Student: The target is tRNA (cytidine(56)-2'-O)-methyltransferase from Methanosarcina mazei: MKRIVLLRLGHRPERDKRITTHVGLTARMLGAEGMLLASDDSGIVQSLEDVVRRWGGNFYIKNNVSFKQEIRNWKEGGGKVCHLSMYGVNLPDLADELKKCDKLMIVVGAEKVPPEIYQLADWNVAVGSQPHSEVAAVAITMDRIAEGEPLEKEFPGAELTIVPAERGKHVIENAGE

The starting design is a 63-residue minibinder: GESILQPDEEDKLAVRNNPNARRWFQMLKDVYKEAAGGDEEIEEDLRLYYAGFKKQVKIMLRR

Predicted structure:
Amino acid sequence: MKRIVLLRLGHRPERDKRITTHVGLTARMLGAEGMLLASDDSGIVQSLEDVVRRWGGNFYIKNNVSFKQEIRNWKEGGGKVCHLSMYGVNLPDLADELKKCDKLMIVVGAEKVPPEIYQLADWNVAVGSQPHSEVAAVAITMDRIAEGEPLEKEFPGAELTIVPAERGKHVIENAGE
Amino acid sequence: GESILQPDEEDKLAVRNNPNARRWFQMLKDVYKEAAGGDEEIEEDLRLYYAGFKKQVKIMLRR
Repeated sequence: MKRIVLLRLGHRPERDKRITTHVGLTARMLGAEGMLLASDDSGIVQSLEDVVRRWGGNFYIKNNVSFKQEIRNWKEGGGKVCHLSMYGVNLPDLADELKKCDKLMIVVGAEKVPPEIYQLADWNVAVGSQPHSEVAAVAITMDRIAEGEPLEKEFPGAELTIVPAERGKHVIENAGE
Repeated sequence: GESILQPDEEDKLAVRNNPNARRWFQMLKDVYKEAAGGDEEIEEDLRLYYAGFKKQVKIMLRR
């Protein structure tokens, strides 16, 4: 099975809490095993752990990581690194290469990122040519390389489960088991 | 400074043929102008961005 981890660079606790939370939620839903936060923000960790507790799964969050050390360790374990950047090669041109990776780190930055990431990544990948957000970049990239499979995934151990319905909202409350 | 942005023939070919390479090189030129005041930190950032560009050029030229 493919292993995907998300690395969040450049997060500023006073400015980026909402967007970083949404990046984490999106990565979790689309099958990432966890998120590595290269900033110190226990609030982000708590918010995402609350989601995992309520909605299930084994997604992990690690706070205040060294991005250089995480990338080095990932690569030493045979992993590849894909940095989502508007300056990169467009995603459709690299999708087949990305799909072949058994271990893939997807790196997304906030407004400013350490310049080293551009050389440390195995690929710098653009998601289209128009402005959008890192949330969209993560979602489109992960869905493209997983070919839609994660959208059908179940999350074990959920306290809450949505039952798909044409109309209305149907939620099942589980006993936390 | 000025010698940092000395594109070789592969760089020029990528910029000519690839819109994303043009966008990246434009960013390099913008950072270069910002570095005009002699700020060593900005000059080092430029070198790192250019190193990333050089790595990516080989991928861009295969397309």

How does it sit?

Tutor: Binder helix 2 lays R23, W24 and M27 against target Y87. Helix 3 covers target P115 to Q119, hydrogen-bonds to exposed backbone through K55 and Q56, and reaches target V89 and E97. Every structure and outcome here is predicted, not measured.

Student: What happens in round 1, with W24L and M27F in helix 2 and L48W and G52L in helix 3?

Tutor: A large predicted loss. The old residues meet target Y87 and the stretch from P115 to Q119; the variant has no reliable placement. Added bulk may crowd helix 3's contact face, but no single substitution can be blamed.

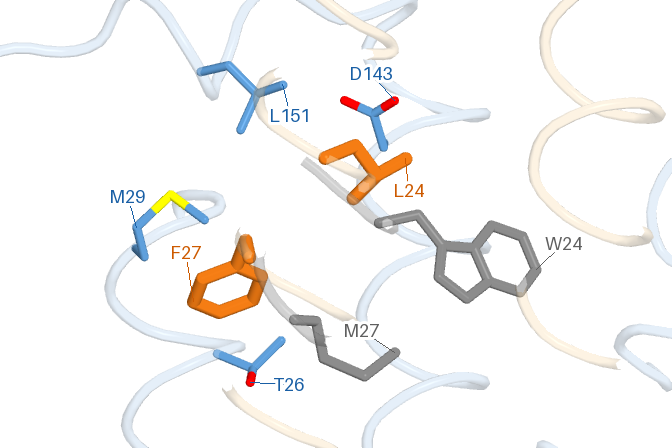
W24L and M27F, old binder overlaid on the new pose, with old side chains gray, new ones orange and target T26, M29, D143 and L151 blue. Each close-up shows one of several predicted models, with close polar atoms joined by dashes; the description keeps to bonds found in a majority of the models.

Student: And M27F alone?

Tutor: Predicted affinity rises, making this the current lead. Both side chains touch target Y87, but an aromatic ring probably fits the tyrosine better. Binder R23 also gains a hydrogen bond to the target's G128 backbone.

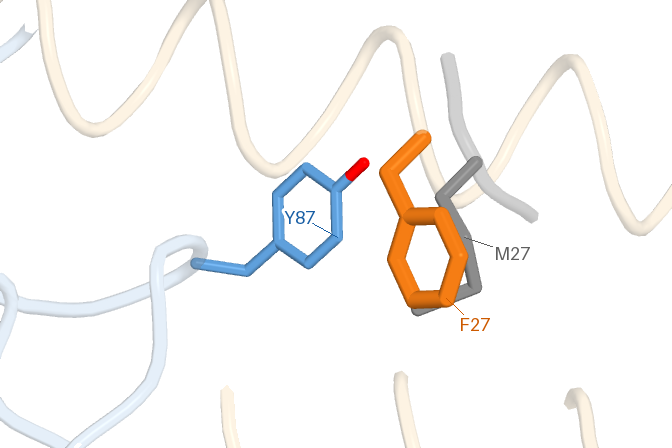
M27F beside target Y87.

Student: What about adding N20Q and W24F in helix 2?

Tutor: The pair is expected to hurt badly. Q20 bonds to the backbone of target G128 instead of G88, while F24 keeps target Y87 but trades G88 and N124 for Y118. Binder R23 loses two backbone hydrogen bonds, which may outweigh the new contacts.

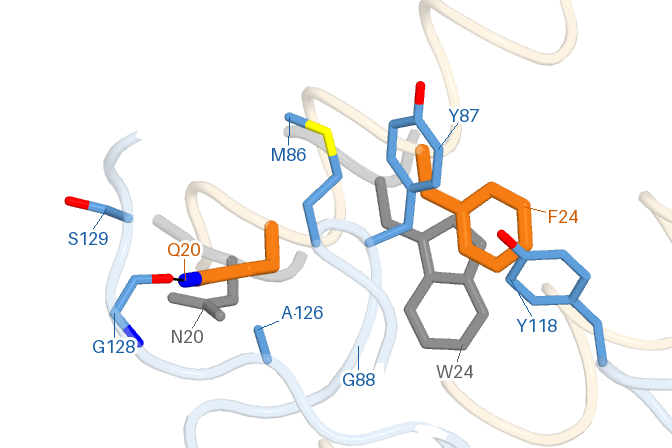
N20Q and W24F with target Y87, G88, Y118 and G128.

Student: Suppose N20Q and W24F come with M60F, in helix 3?

Tutor: Predicted affinity again falls far below the current lead. M60 originally rests on target V89, but this variant's position is too uncertain to say what the ring does instead.

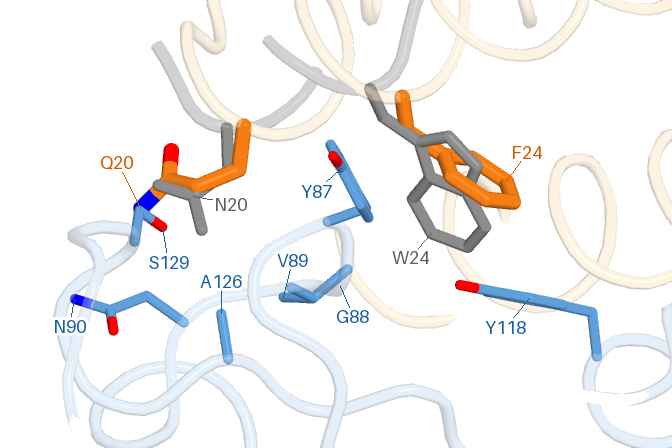
N20Q and W24F near target Y87, G88, N90 and Y118.

Student: What does R62N do, at the end of helix 3?

Tutor: It is predicted to be very damaging. The salt bridge to target E97 goes, and no dependable pose remains. Asparagine both lacks the charge and suits helices poorly; either could matter.

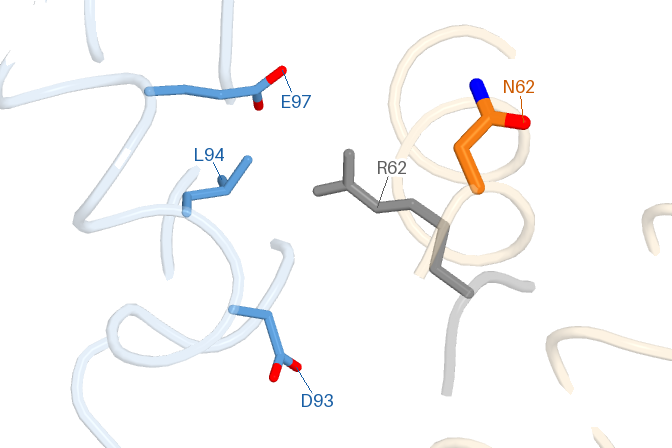
R62N with target D93, L94 and E97.

Student: And W24F with M60F?

Tutor: Another large predicted loss. W24 lies against target Y87, G88 and N124, and M60 against V89; with two phenylalanines, the binder finds no convincing seat.

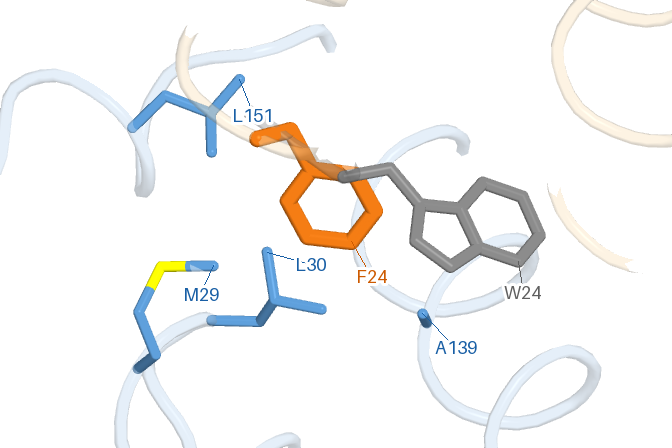
W24F, old binder overlaid on the new pose, with target M29, L30, A139 and L151.

Student: How about N20Q with M60F?

Tutor: This is predicted to be tolerated, with little change, and is not kept. F60 adds contact with target G88, while Q20 loses the hydrogen bond there. Round 4 differs only by W24F, so shrinking that ring appears costly in this background.

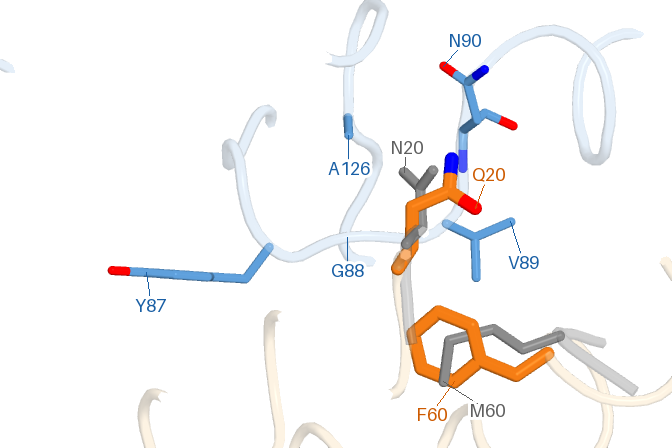
N20Q and M60F beside target G88, V89 and N90.

Student: Round 8 has R23M and W24N in helix 2. What follows?

Tutor: The predicted effect is strongly negative, with no trustworthy pose. Methionine cannot replace arginine's hydrogen bonds to the target backbone at M86, G128 and S129, and asparagine offers target Y87 no ring. Both probably contribute.

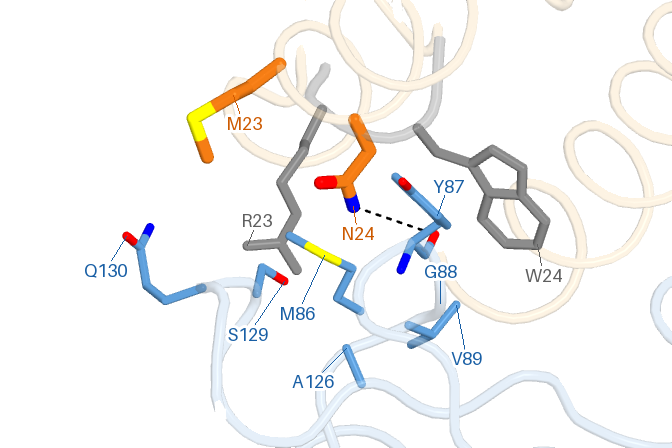
R23M and W24N with target M86, Y87, G88 and S129.

Student: What of K29L and Y32E in helix 2, with L46A and V57A in helix 3?

Tutor: Predicted affinity falls sharply, and the placement becomes uncertain. None of the original residues steadily touches the target, so contacts do not explain it. The binder's own packing may suffer.

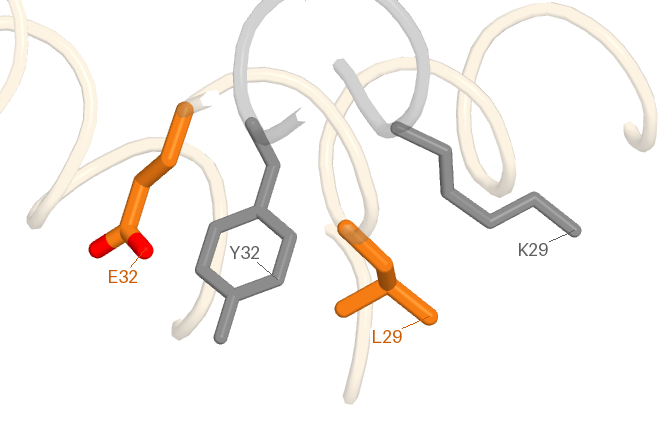
K29L and Y32E, old binder overlaid on the new pose, with no target residue close enough to draw.

Student: And N20Q, W24F and M60F together with I42A, in helix 3?

Tutor: A slight predicted gain, and all four join M27F in the current lead. Q20 bonds to the backbone of target M86 as well as G88, F24 meets target Y87 and Y118, and F60 covers target G88 and V89. Only I42A separates this from round 4, yet position 42 has no steady target contact before or after. Perhaps it changes how the helices settle together.

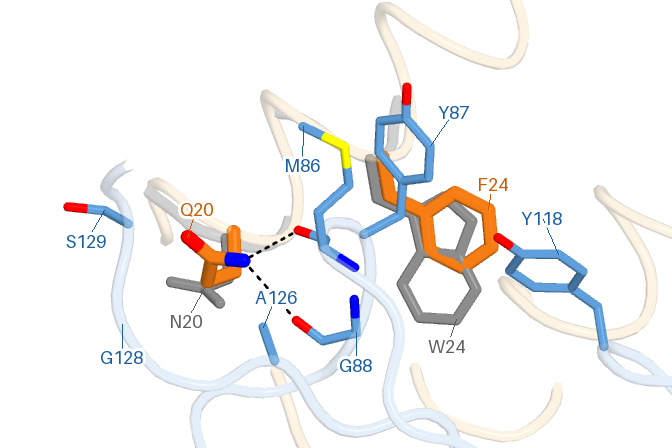
N20Q and W24F with target M86, Y87, G88 and Y118.

Student: What do K12L and N17R in helix 1, with V31E in helix 2, do?

Tutor: They are expected to help slightly and are carried forward. Neither the old nor the new residues hold a target contact, so the interface offers no explanation.

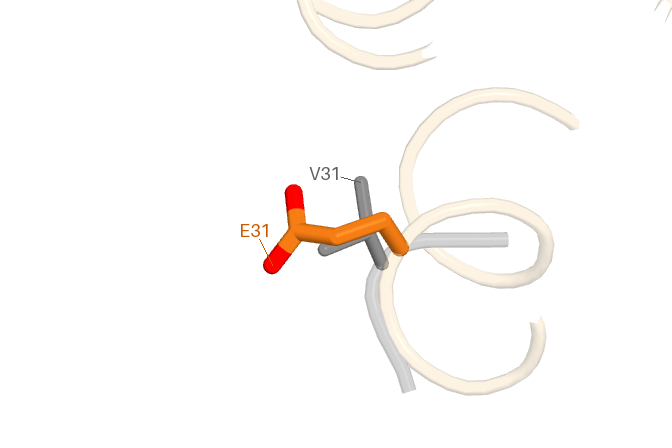
V31E, with no target residue close enough to draw.

Student: How do Q20L, F27I, Q56M and F60R fare, across helices 2 and 3?

Tutor: They bring a large predicted loss and no settled pose. The glutamines that bond to target M86, G88 and N124 become nonpolar, and the rings on target Y87 and V89 disappear. Any of these could be responsible.

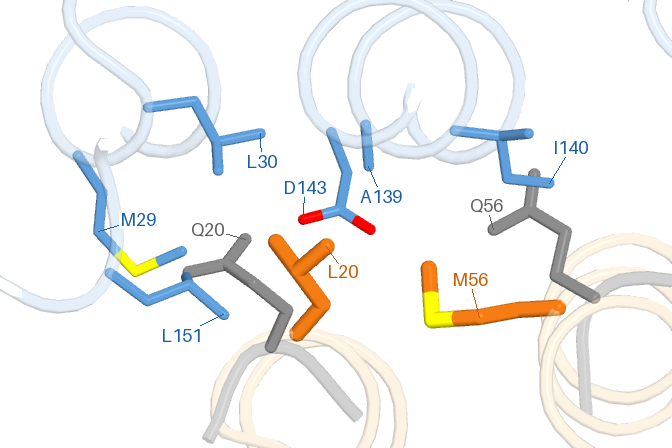
Q20L and Q56M, old binder overlaid on the new pose, near target M29, L30, I140 and D143.

Student: What about R62K?

Tutor: Predicted affinity is about level, and R62 stays. Lysine makes no lasting contact with target E97, so that salt bridge seems dispensable here. Set beside R62N, this suggests that positive charge or helix preference matters more.

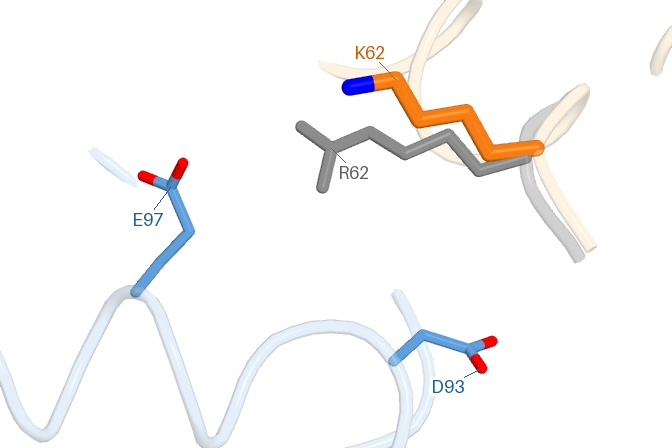
R62K with target D93 and E97.

Student: And F27D with F60W?

Tutor: They are predicted to be highly damaging, leaving the binding position unresolved. Aspartate puts a charge where a ring lay on target Y87, and tryptophan may be too large over target G88 and V89. Their effects cannot be separated.

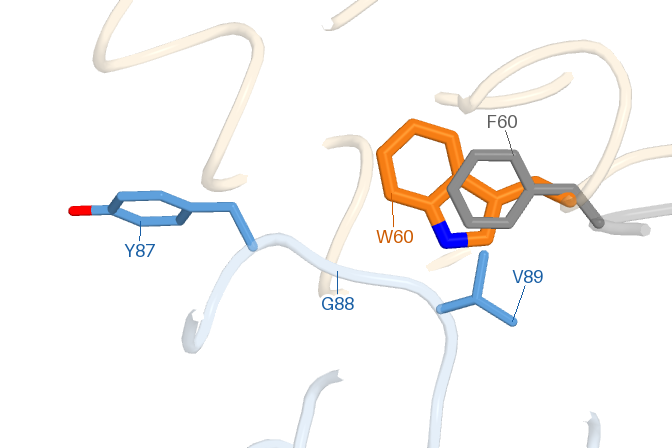
F60W beside target Y87, G88 and V89.

Student: Round 15 makes D11E and L13A in helix 1. What is the result?

Tutor: The pair is predicted to be advantageous and enters the current lead. Neither position engages the target, before or after. Binder K55 no longer sits near target K75, so less repulsion may contribute, though the link is indirect.

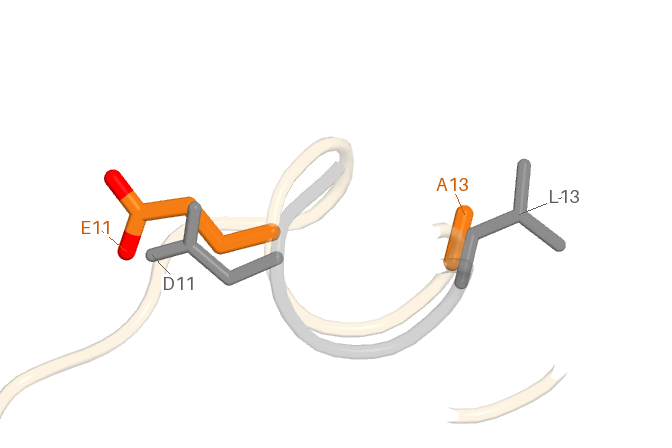
D11E and L13A, with no target residue close enough to draw.

Student: What happens with G52V, K55R and Q56G in helix 3?

Tutor: Predicted affinity falls steeply, and no credible pose emerges. K55 normally bonds to the backbone of target Q119 and A121, and Q56 to target N124. Glycine removes the glutamine side chain and may loosen the helix, while valine may crowd the spot where G52 grazes target Y118.

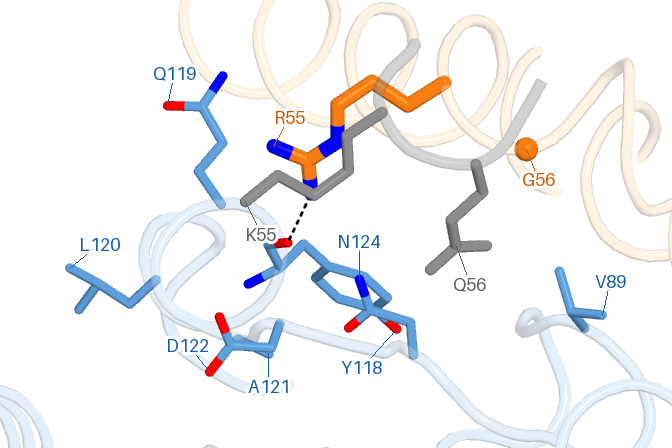
K55R and Q56G with target V89, Q119, A121 and N124.

Student: And Q20Y in helix 2, with G52S and I59K in helix 3?

Tutor: The predicted effect is strongly negative. Y20 hydrogen-bonds to target N90, S52 to target Y118 and N124, and K59 adds a salt bridge to target E97. But Q20's backbone bonds go, F24 leaves target Y118, and K55 loses its bond to target Q119. The new contacts may displace more useful ones.

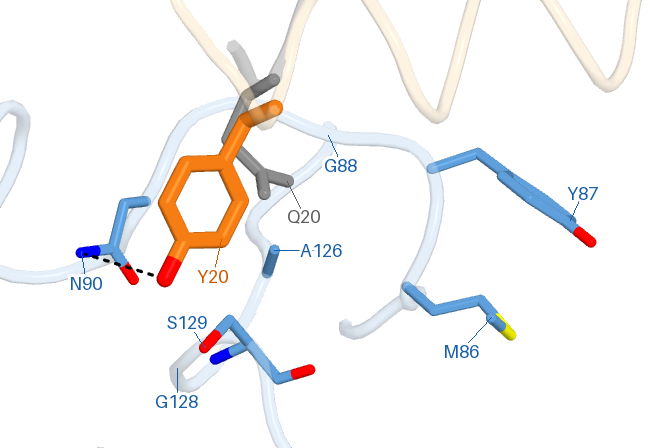
Q20Y among target M86, G88, N90 and S129.

Student: Which design is best overall?

Tutor: The one from round 15, with predicted binding far better than the start. It carries D11E, K12L, L13A, N17R, N20Q, W24F, M27F, V31E, I42A and M60F: GESILQPDEEELAAVRRNPQARRFFQFLKDEYKEAAGGDEEAEEDLRLYYAGFKKQVKIFLRR

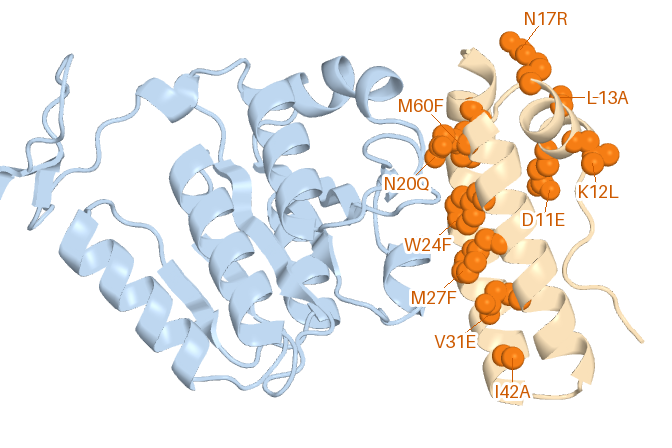
The final complex, target pale blue and binder pale orange, with side chains that differ from the start as orange spheres.

Student: So what does this target want from a binder?

Tutor: The predictions favor aromatic rings at binder positions 24 and 27 against target Y87, with F27 the best-supported single gain. F24 works only in designs that also carry A42. They favor hydrogen-bonding side chains facing exposed target backbone: Q20 at M86 and G88, K55 at Q119 and A121, and Q56 at N124.

Around these, binder R23 flanks target Y87, L48 and Y49 cover target P115, and hydrophobic I59 and F60 cover target V89. Position 62 suits arginine or lysine.

The predictions disfavor asparagine at 62. On evidence from combined substitutions only, they also disfavor small polar residues at 24 or 27, anything larger than glycine at 52, losing Q56, and stripping several large hydrophobic residues from the binder's helices at once.